Designing a minibinder against a HicB-like antitoxin

The target is a bacterial protein annotated as "HicB-like antitoxin of toxin-antitoxin system domain-containing protein".

Target sequence: MKIFNYNIFLRPEPEGGYTVFVPSLPGCITYGKDIAEAREMAKDAIGAYLHVLKKEGKSIPTDDQSIVASVQIKSYRGRQEQHQRVYA

Starting binder sequence: NKKEKEKIALFKMAREKIRELIKDVKKNGKGKEALYRVIIAAGKLLEKLDEVFEKNGIIEAEKTFEKMVEEIKKEQ

In silico complex, binder last:
């Protein structure tokens, strides 16, 4: 049995639920009404995506060597202040 | 406001329908290629729906949604 790991990104939506992105699999996007369903739908989407890659003879990306990191950037209050002027 | 409430309701309905389509493909055993196509098409549908709603309003967005869902079903 082989176990593959893929990082997923969950974006909360204003209407509720989460959109799921799979950065290592371009275009592999799905949705769930809550986090538990989003993870389940992601597994289904990833499984289908990998099946197509295998059938087409393409290499299979993995996240085994991927690194998740965050960076801090300067706050740009001028842009938000400008909102009404556009950002003020 | 009315437009914001319309958008929220529209996208809630659209995402629920897409969830149903994806589950139906899995249940009917149509294969992973069909599932892949539906997932990709659904993403494109949501982007188009947002564009149509903002430019043309709720009535046109609903018409576009129904047309694109029908197209997705026919390609399965």
């Amino acid at each position: 049995m082989k176990i593959f790991n893929y990082n997923i990104f969950l974006r909360p939506e204003p209407e509720g639920g989460y959109t799921v992105f799979v950065p290592s699999l371009p275009g592999c996007i799905t949705y769930g009404k809550d986090i538990a369903e989003a993870r389940e739908m992601a597994k289904d989407a990833i499984g289908a995506y990998l099946h197509v890659l295998k059938k087409e003879g393409k290499s299979i990306p993995t996240d085994d060597q991927s690194i998740v990191a965050s960076v801090q950037i300067k706050s740009y209050r001028g842009r938000q202040e400008q909102h009404q002027r556009v950002y003020a | 406001n009315k437009k914001e409430k319309e958008k929220i309701a529209l996208f809630k309905m659209a995402r629920e329908k897409i969830r149903e389509l994806i589950k139906d493909v899995k249940k009917n055993g149509k294969g992973k290629e069909a599932l892949y196509r539906v997932i990709i098409a659904a993403g494109k549908l949501l982007e188009k729906l947002d564009e149509v709603f903002e430019k043309n309003g709720i009535i046109e967005a609903e018409k576009t949604f129904e047309k694109m869902v029908e197209e997705i079903k026919k390609e399965q």

Every structure and outcome described here comes from computer prediction, with nothing measured in a laboratory.

1. The first candidate makes two replacements in the binder, R15I in helix 1 and I40T in helix 2. The starting design has no reliable placement on the target, so neither Arg15 nor Ile40 has known partners. The pair comes out behind the start in the prediction and is dropped. This binder cannot be placed with confidence either, leaving no contacts to explain the result.

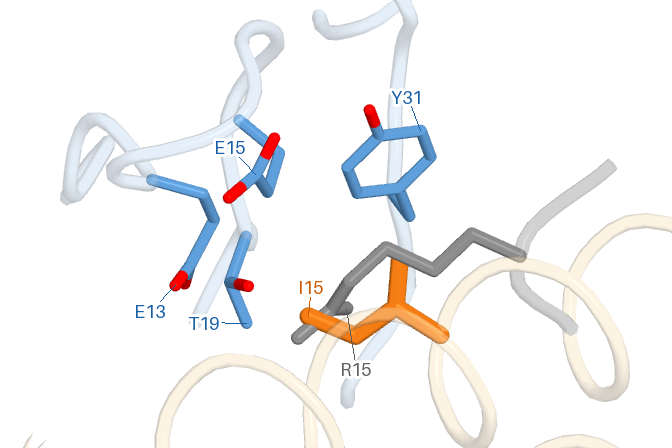
R15I near target Glu13, Glu15, Thr19 and Tyr31, with the old side chain in gray, the new one in orange and target residues in blue. Throughout, dashed lines are the polar contacts of just the one model drawn; some don't hold up in repeat predictions, and the text doesn't count them.

2. Again from the start, R15Y puts an aromatic ring on helix 1, while Y36V takes one off helix 2. Neither original residue has contacts that can be trusted. The predicted effect is negative, and the start remains the best design so far. With the binder's position still uncertain, the cause is unclear.

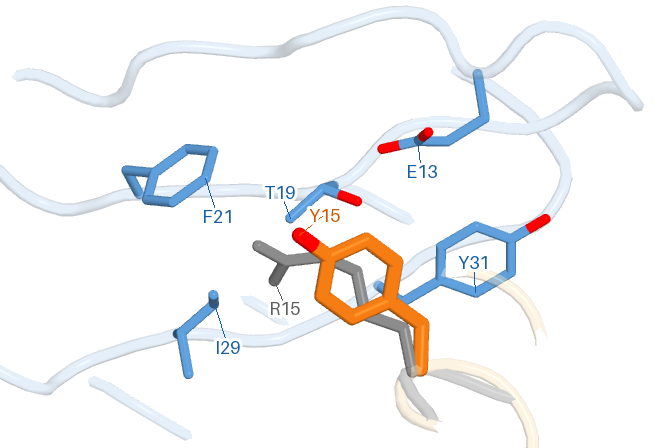
R15Y, with the old binder laid onto the new pose, beside target Glu13, Thr19, Phe21, Ile29 and Tyr31.

3. K12Y trades a helix 1 lysine for tyrosine, and I39N swaps a hydrophobic helix 2 side chain for a small amide. Neither old residue has an established partner. This candidate is far more likely to bind, by the model, and both replacements are carried forward. The binder now takes a definite position, with Asn39 hydrogen bonding to target Thr30 and Tyr12 grazing target Glu15. Hydrogen bonds are directional, so the new one may help set the register of helix 2, though the two replacements share the credit.

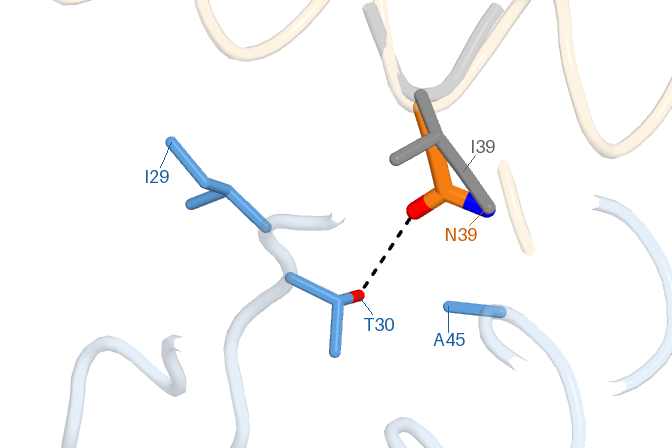
I39N with target Ile29, Thr30 and Ala45.

4. I18A shortens a helix 1 residue that makes no consistent contact with the target. The candidate scores above the best design so far and takes its place. Ala18 only brushes target Tyr31, but its neighbors rearrange. Binder Lys23 now rests against target Met41, binder Arg19 is no longer close to the like charge of target Lys33, and binder Arg15 gives up its packing against Tyr31. Removing bulk may let the helix settle more comfortably, an indirect benefit from a residue that hardly meets the target.

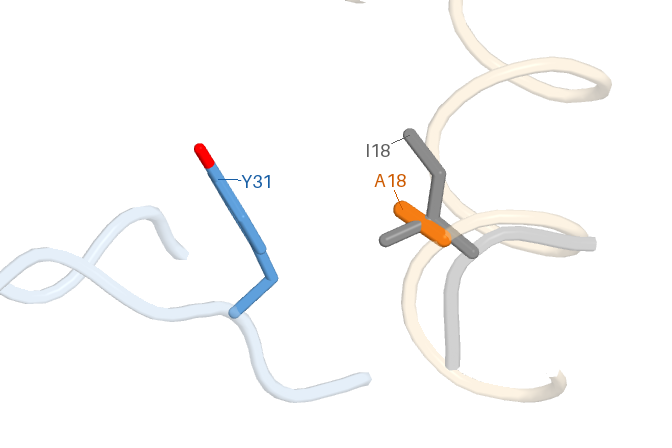
I18A next to target Tyr31.

5. Binder Lys26, in helix 1, lies against target Asp44 and forms a salt bridge with it. K26Y puts a neutral aromatic residue there. The replacement is computed to be strongly unfavorable and is not kept. Tyr26 still contacts Asp44 and makes a hydrogen bond to it, but a hydroxyl on a rigid ring is probably a poor substitute for a positive charge on a flexible chain.

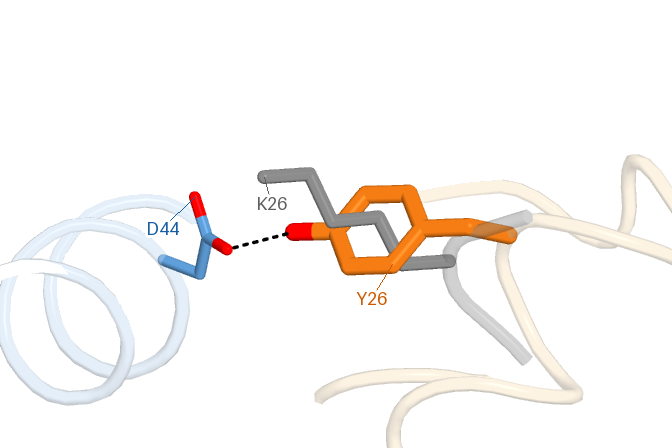
K26Y and target Asp44.

6. R15M and R19L turn two helix 1 arginines hydrophobic. Arg15 forms salt bridges with target Glu13 and Glu15 and a hydrogen bond with target Thr19, while sitting near the like charge of target Arg11. Binder Arg19 stretches across target Tyr31, Gly32 and Lys33 and pairs with target Glu37. The candidate comes out far behind in the prediction, and the binder loses its defined position. Giving up the charge pairs with these glutamates is a likely cause, although the two replacements cannot be weighed separately.

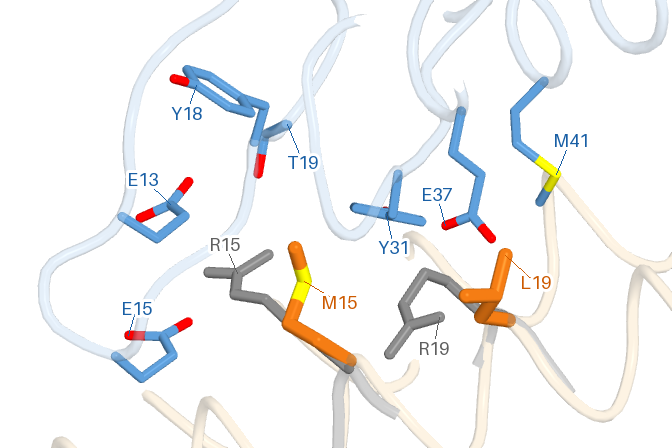
R15M and R19L, with the variant laid onto the earlier design's pose, among target Glu13, Glu15, Tyr18, Thr19, Tyr31, Glu37 and Met41.

7. In helix 2, Leu35 nestles against target Asp44 and Ala48, and L35H exchanges it for a polar ring. By the model, the result is much less likely to bind. His35 touches the same two residues. The binder even gains a hydrogen bond from its Asn39 to the backbone of target Ile29, plus packing between its Ile40 and target Gly27. The contacts therefore do not explain the loss, though histidine may be costlier than leucine to shield from water.

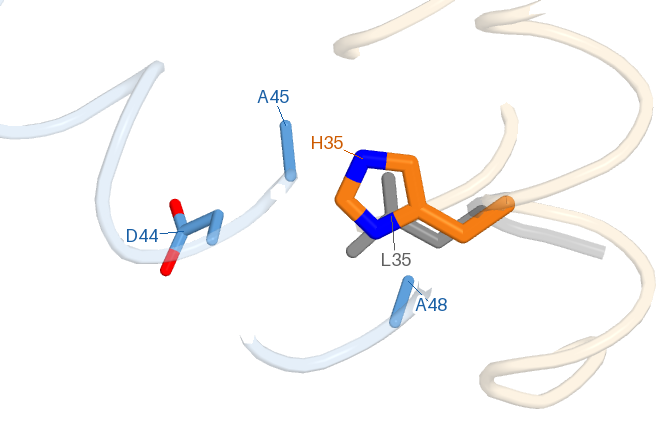
L35H beside target Asp44, Ala45 and Ala48.

8. I22R places a charge in helix 1 where Ile22 leans on target Tyr31 and Met41. Alongside it, N39I restores the starting isoleucine in place of the asparagine that bonds to target Thr30. The predicted effect is strongly negative, and no dependable complex emerges. An isoleucine side chain cannot make that hydrogen bond, and arginine seems ill suited to a hydrophobic patch, so either replacement could be responsible.

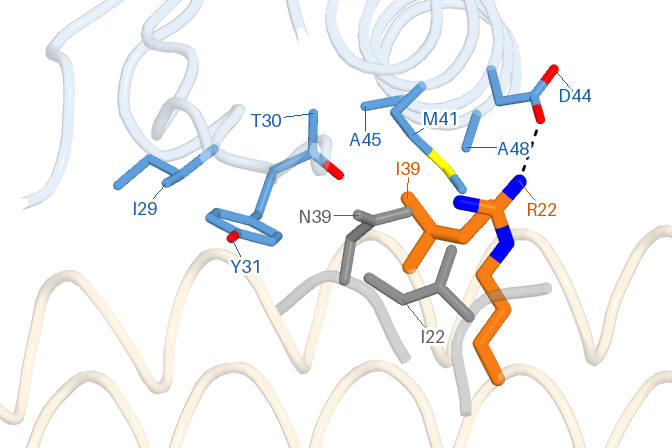
I22R and N39I with target Ile29, Thr30, Tyr31, Met41, Asp44, Ala45 and Ala48.

9. K26R returns to the binder lysine that pairs with target Asp44, this time changing its shape while keeping its charge. The candidate scores far below the best design so far. Arg26 preserves the salt bridge and also reaches target Met41, so the contacts offer no clear reason. Taken with the tyrosine result, this suggests that the site favors lysine's slim shape and that positive charge alone is not enough.

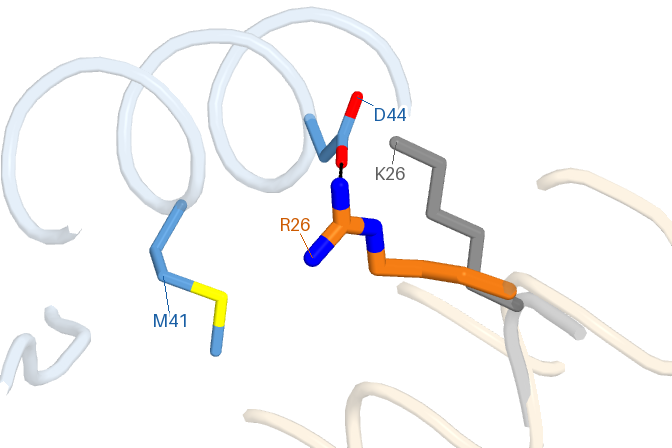
K26R near target Met41 and Asp44.

10. I8E introduces an acid in helix 1 where Ile8 rests on target Glu15, and L35A trims the helix 2 leucine that meets target Asp44 and Ala48. Together they are computed to be unfavorable. Glu8 only skims target Pro14 and Glu15, while Ala35 keeps just a light touch on Ala48. Thinner packing at both sites is a plausible cause, perhaps compounded by bringing one glutamate toward another.

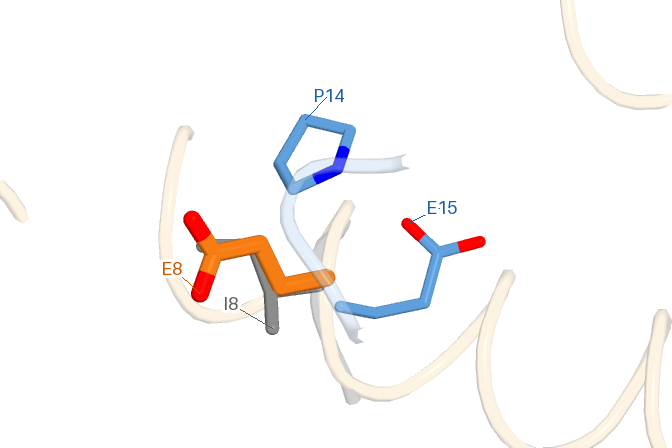
I8E alongside target Pro14 and Glu15.

11. Binder Glu33, in helix 2, sits against target Lys55 in a salt bridge. E33R reverses its charge. This candidate comes out behind in the prediction. Arg33 loses Lys55 and pairs with target Glu56 instead. The new salt bridge apparently does not repay the loss of the old one, which came with close packing as well.

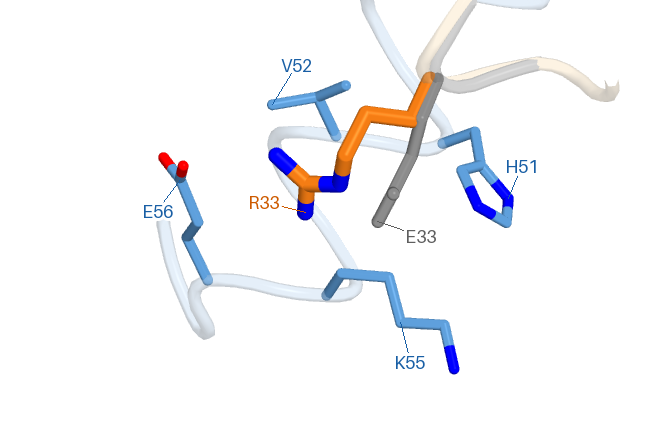
E33R with target His51, Val52, Lys55 and Glu56.

12. K23E reverses a helix 1 charge where Lys23 pairs with target Glu37 and lies along target Met41. L35N adds a polar amide where the binder's leucine contacts target Asp44 and Ala48. The model finds this candidate much less likely to bind and cannot place it reliably. Glu23 would probably repel Glu37, and Asn35 would give up hydrophobic contact, but their separate costs are unknown.

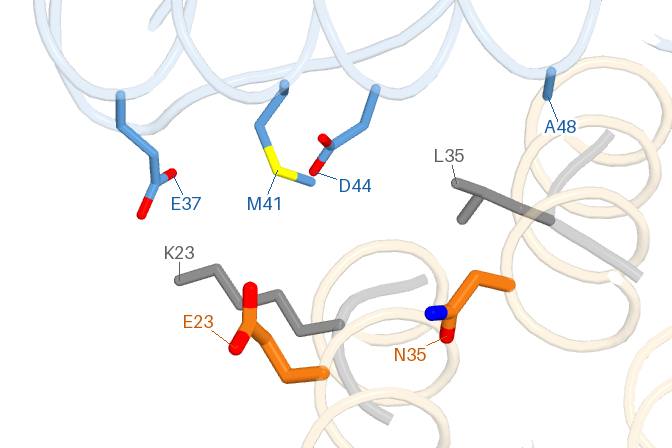
K23E and L35N among target Glu37, Met41, Asp44 and Ala48.

13. Three replacements come together in Y12F, I22K and K32E. In helix 1, Tyr12 now rests on target Glu15, and Ile22 on target Tyr31 and Met41. In helix 2, Lys32 lies against target Ala48 and His51. The combination scores far below the best design so far, and its position on the target becomes uncertain. As in candidate 8, a charge at binder position 22 is a reasonable suspect, but again it is not tested alone.

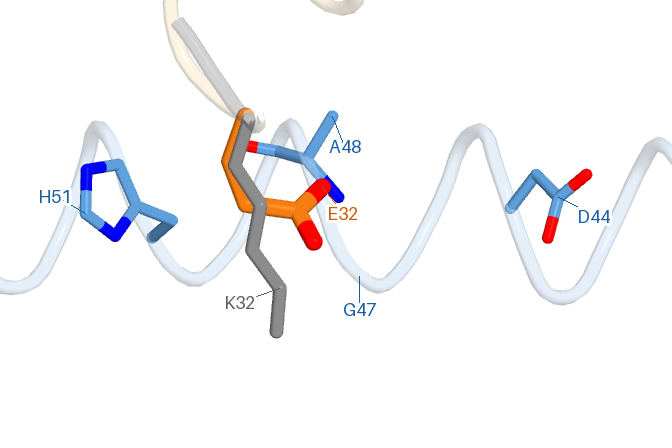
K32E beside target Asp44, Gly47, Ala48 and His51.

14. R19W replaces the helix 1 arginine that spans target Tyr31, Gly32 and Lys33 and bridges to target Glu37. Y36L replaces the helix 2 tyrosine that covers target Ala48, Tyr49 and Val52. The pair is computed to be highly unfavorable, with no trustworthy arrangement of the two chains. Tryptophan cannot form the salt bridge and leucine offers less surface than tyrosine, so both helices may lose their footing.

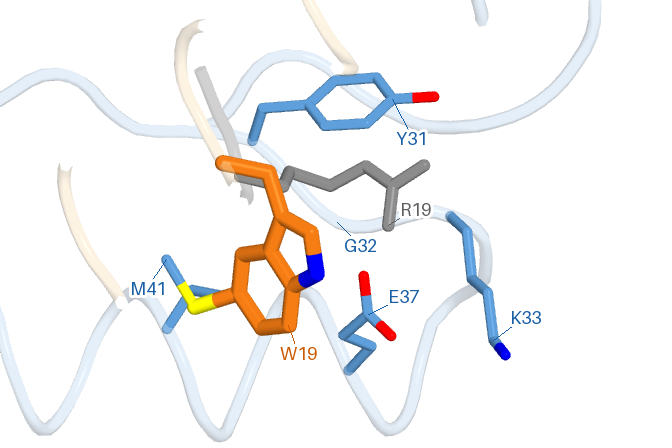
R19W near target Tyr31, Gly32, Lys33, Glu37 and Met41.

15. F11W enlarges a helix 1 ring that only grazes target Glu15, while Y36N removes the binder ring lying over target Ala48, Tyr49 and Val52. The predicted effect is large and negative. The binder adopts a different pose, with Trp11 against target Pro26 and Asn36 in faint contact with target Asp44, Ala45 and Ala48. Losing the tyrosine may loosen the original arrangement, or the tryptophan may encourage another.

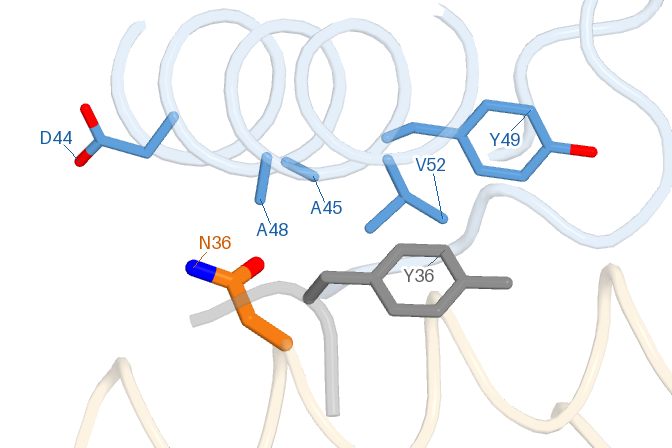
Y36N with target Asp44, Ala45, Ala48, Tyr49 and Val52.

16. Y12M alters the helix 1 residue that rests on target Glu15, and K32F alters the helix 2 residue that meets target Ala48 and His51. In the prediction, the candidate comes out far behind. Met12 and Phe32 keep the same partners as their predecessors, so the contacts leave the drop unexplained. The best design so far is still candidate 4.

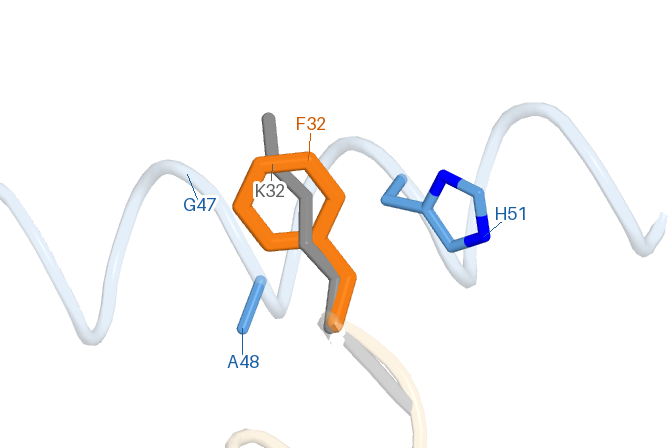
K32F next to target Gly47, Ala48 and His51.

17. A9K, R15K and E16K put three lysines on helix 1. Ala9 and Glu16 have no lasting contact with the target. Arg15 pairs with target Glu13 and Glu15, bonds to target Thr19 and lies close to target Arg11. This candidate is more likely to bind, by the model, and all three replacements are kept. Lys15 retains both salt bridges and settles against target Tyr31, losing the Thr19 bond but also the close approach to Arg11. Lys9 and Lys16 find no regular partner. Reduced local repulsion may help, as may a more positive helix near the target's acidic residues, but no single replacement can be credited.

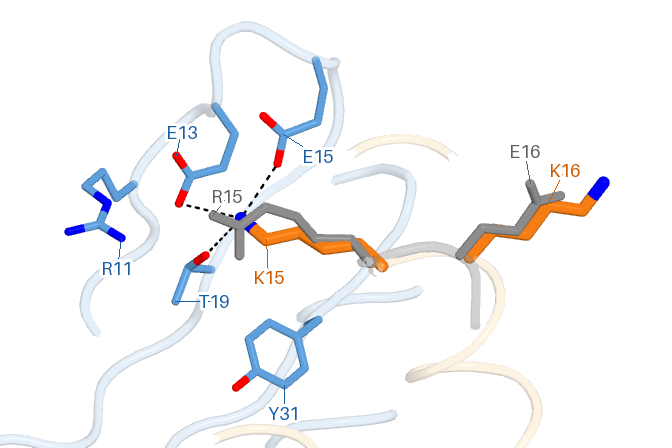
R15K and E16K with target Arg11, Glu13, Glu15, Thr19 and Tyr31.

18. I40Q puts a polar side chain in helix 2 where Ile40 just brushes target Gly27. The candidate scores about level with the best design so far, which stays unchanged. Gln40 touches Gly27 just as lightly, and binder Ile8 picks up a contact with target Pro14. Position 40 seems peripheral enough in this pose to accept either residue.

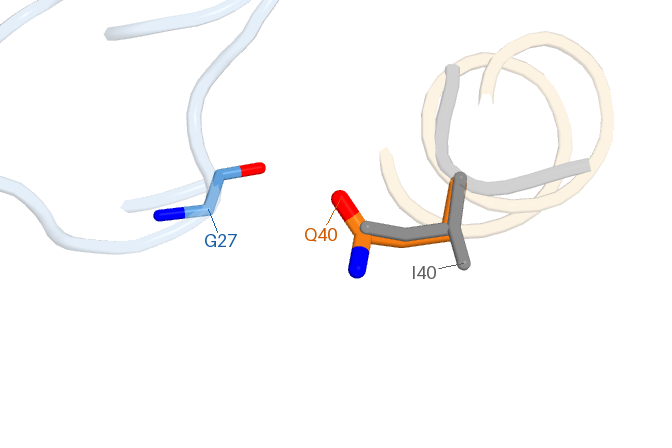
I40Q beside target Gly27.

The best design overall is candidate 17, which carries A9K, K12Y, R15K, E16K, I18A and I39N. It has a confidently predicted interface and, by the model, is far more likely to bind than the start.

Final binder sequence: NKKEKEKIKLFYMAKKKARELIKDVKKNGKGKEALYRVNIAAGKLLEKLDEVFEKNGIIEAEKTFEKMVEEIKKEQ

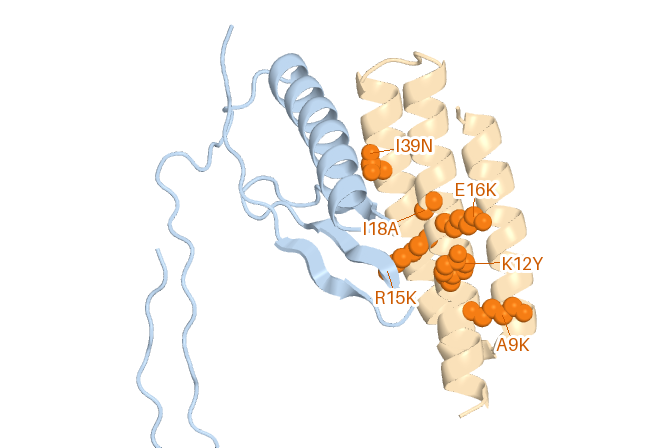
The whole final complex, with the target in pale blue, the binder in pale orange and side chains that differ from the start as orange spheres.

Against this target, the predictions favor a row of positive side chains on binder helix 1. Lys15 meets target Glu13 and Glu15, Arg19 and Lys23 meet target Glu37, and Lys26 meets target Asp44. Among these charges, the binder's hydrophobic Ile22 covers target Tyr31 and Met41, and alanine is preferred to isoleucine at nearby position 18. Binder Ile8, Phe11 and Tyr12 gather around target Glu15.

On helix 2, the favored pattern is mostly packing. Binder Lys32, Leu35 and the aromatic Tyr36 surround target Ala48, while binder Leu46 reaches target Tyr31. Two polar links complete the interface, a hydrogen bond from binder Asn39 to target Thr30 and a salt bridge from binder Glu33 to target Lys55.

The clearest things to avoid in the binder, each tested alone, are tyrosine or arginine at 26, histidine at 35 and arginine at 33. With less certainty, the combined replacements argue against removing the positive charge at 15, 19 or 23, adding a charge at 22, shrinking 35 or 36, and returning to isoleucine at 39. The predictions appear to favor a particular side chain shape as well as the matching charge, since several candidates keep the same partners and still fall far behind.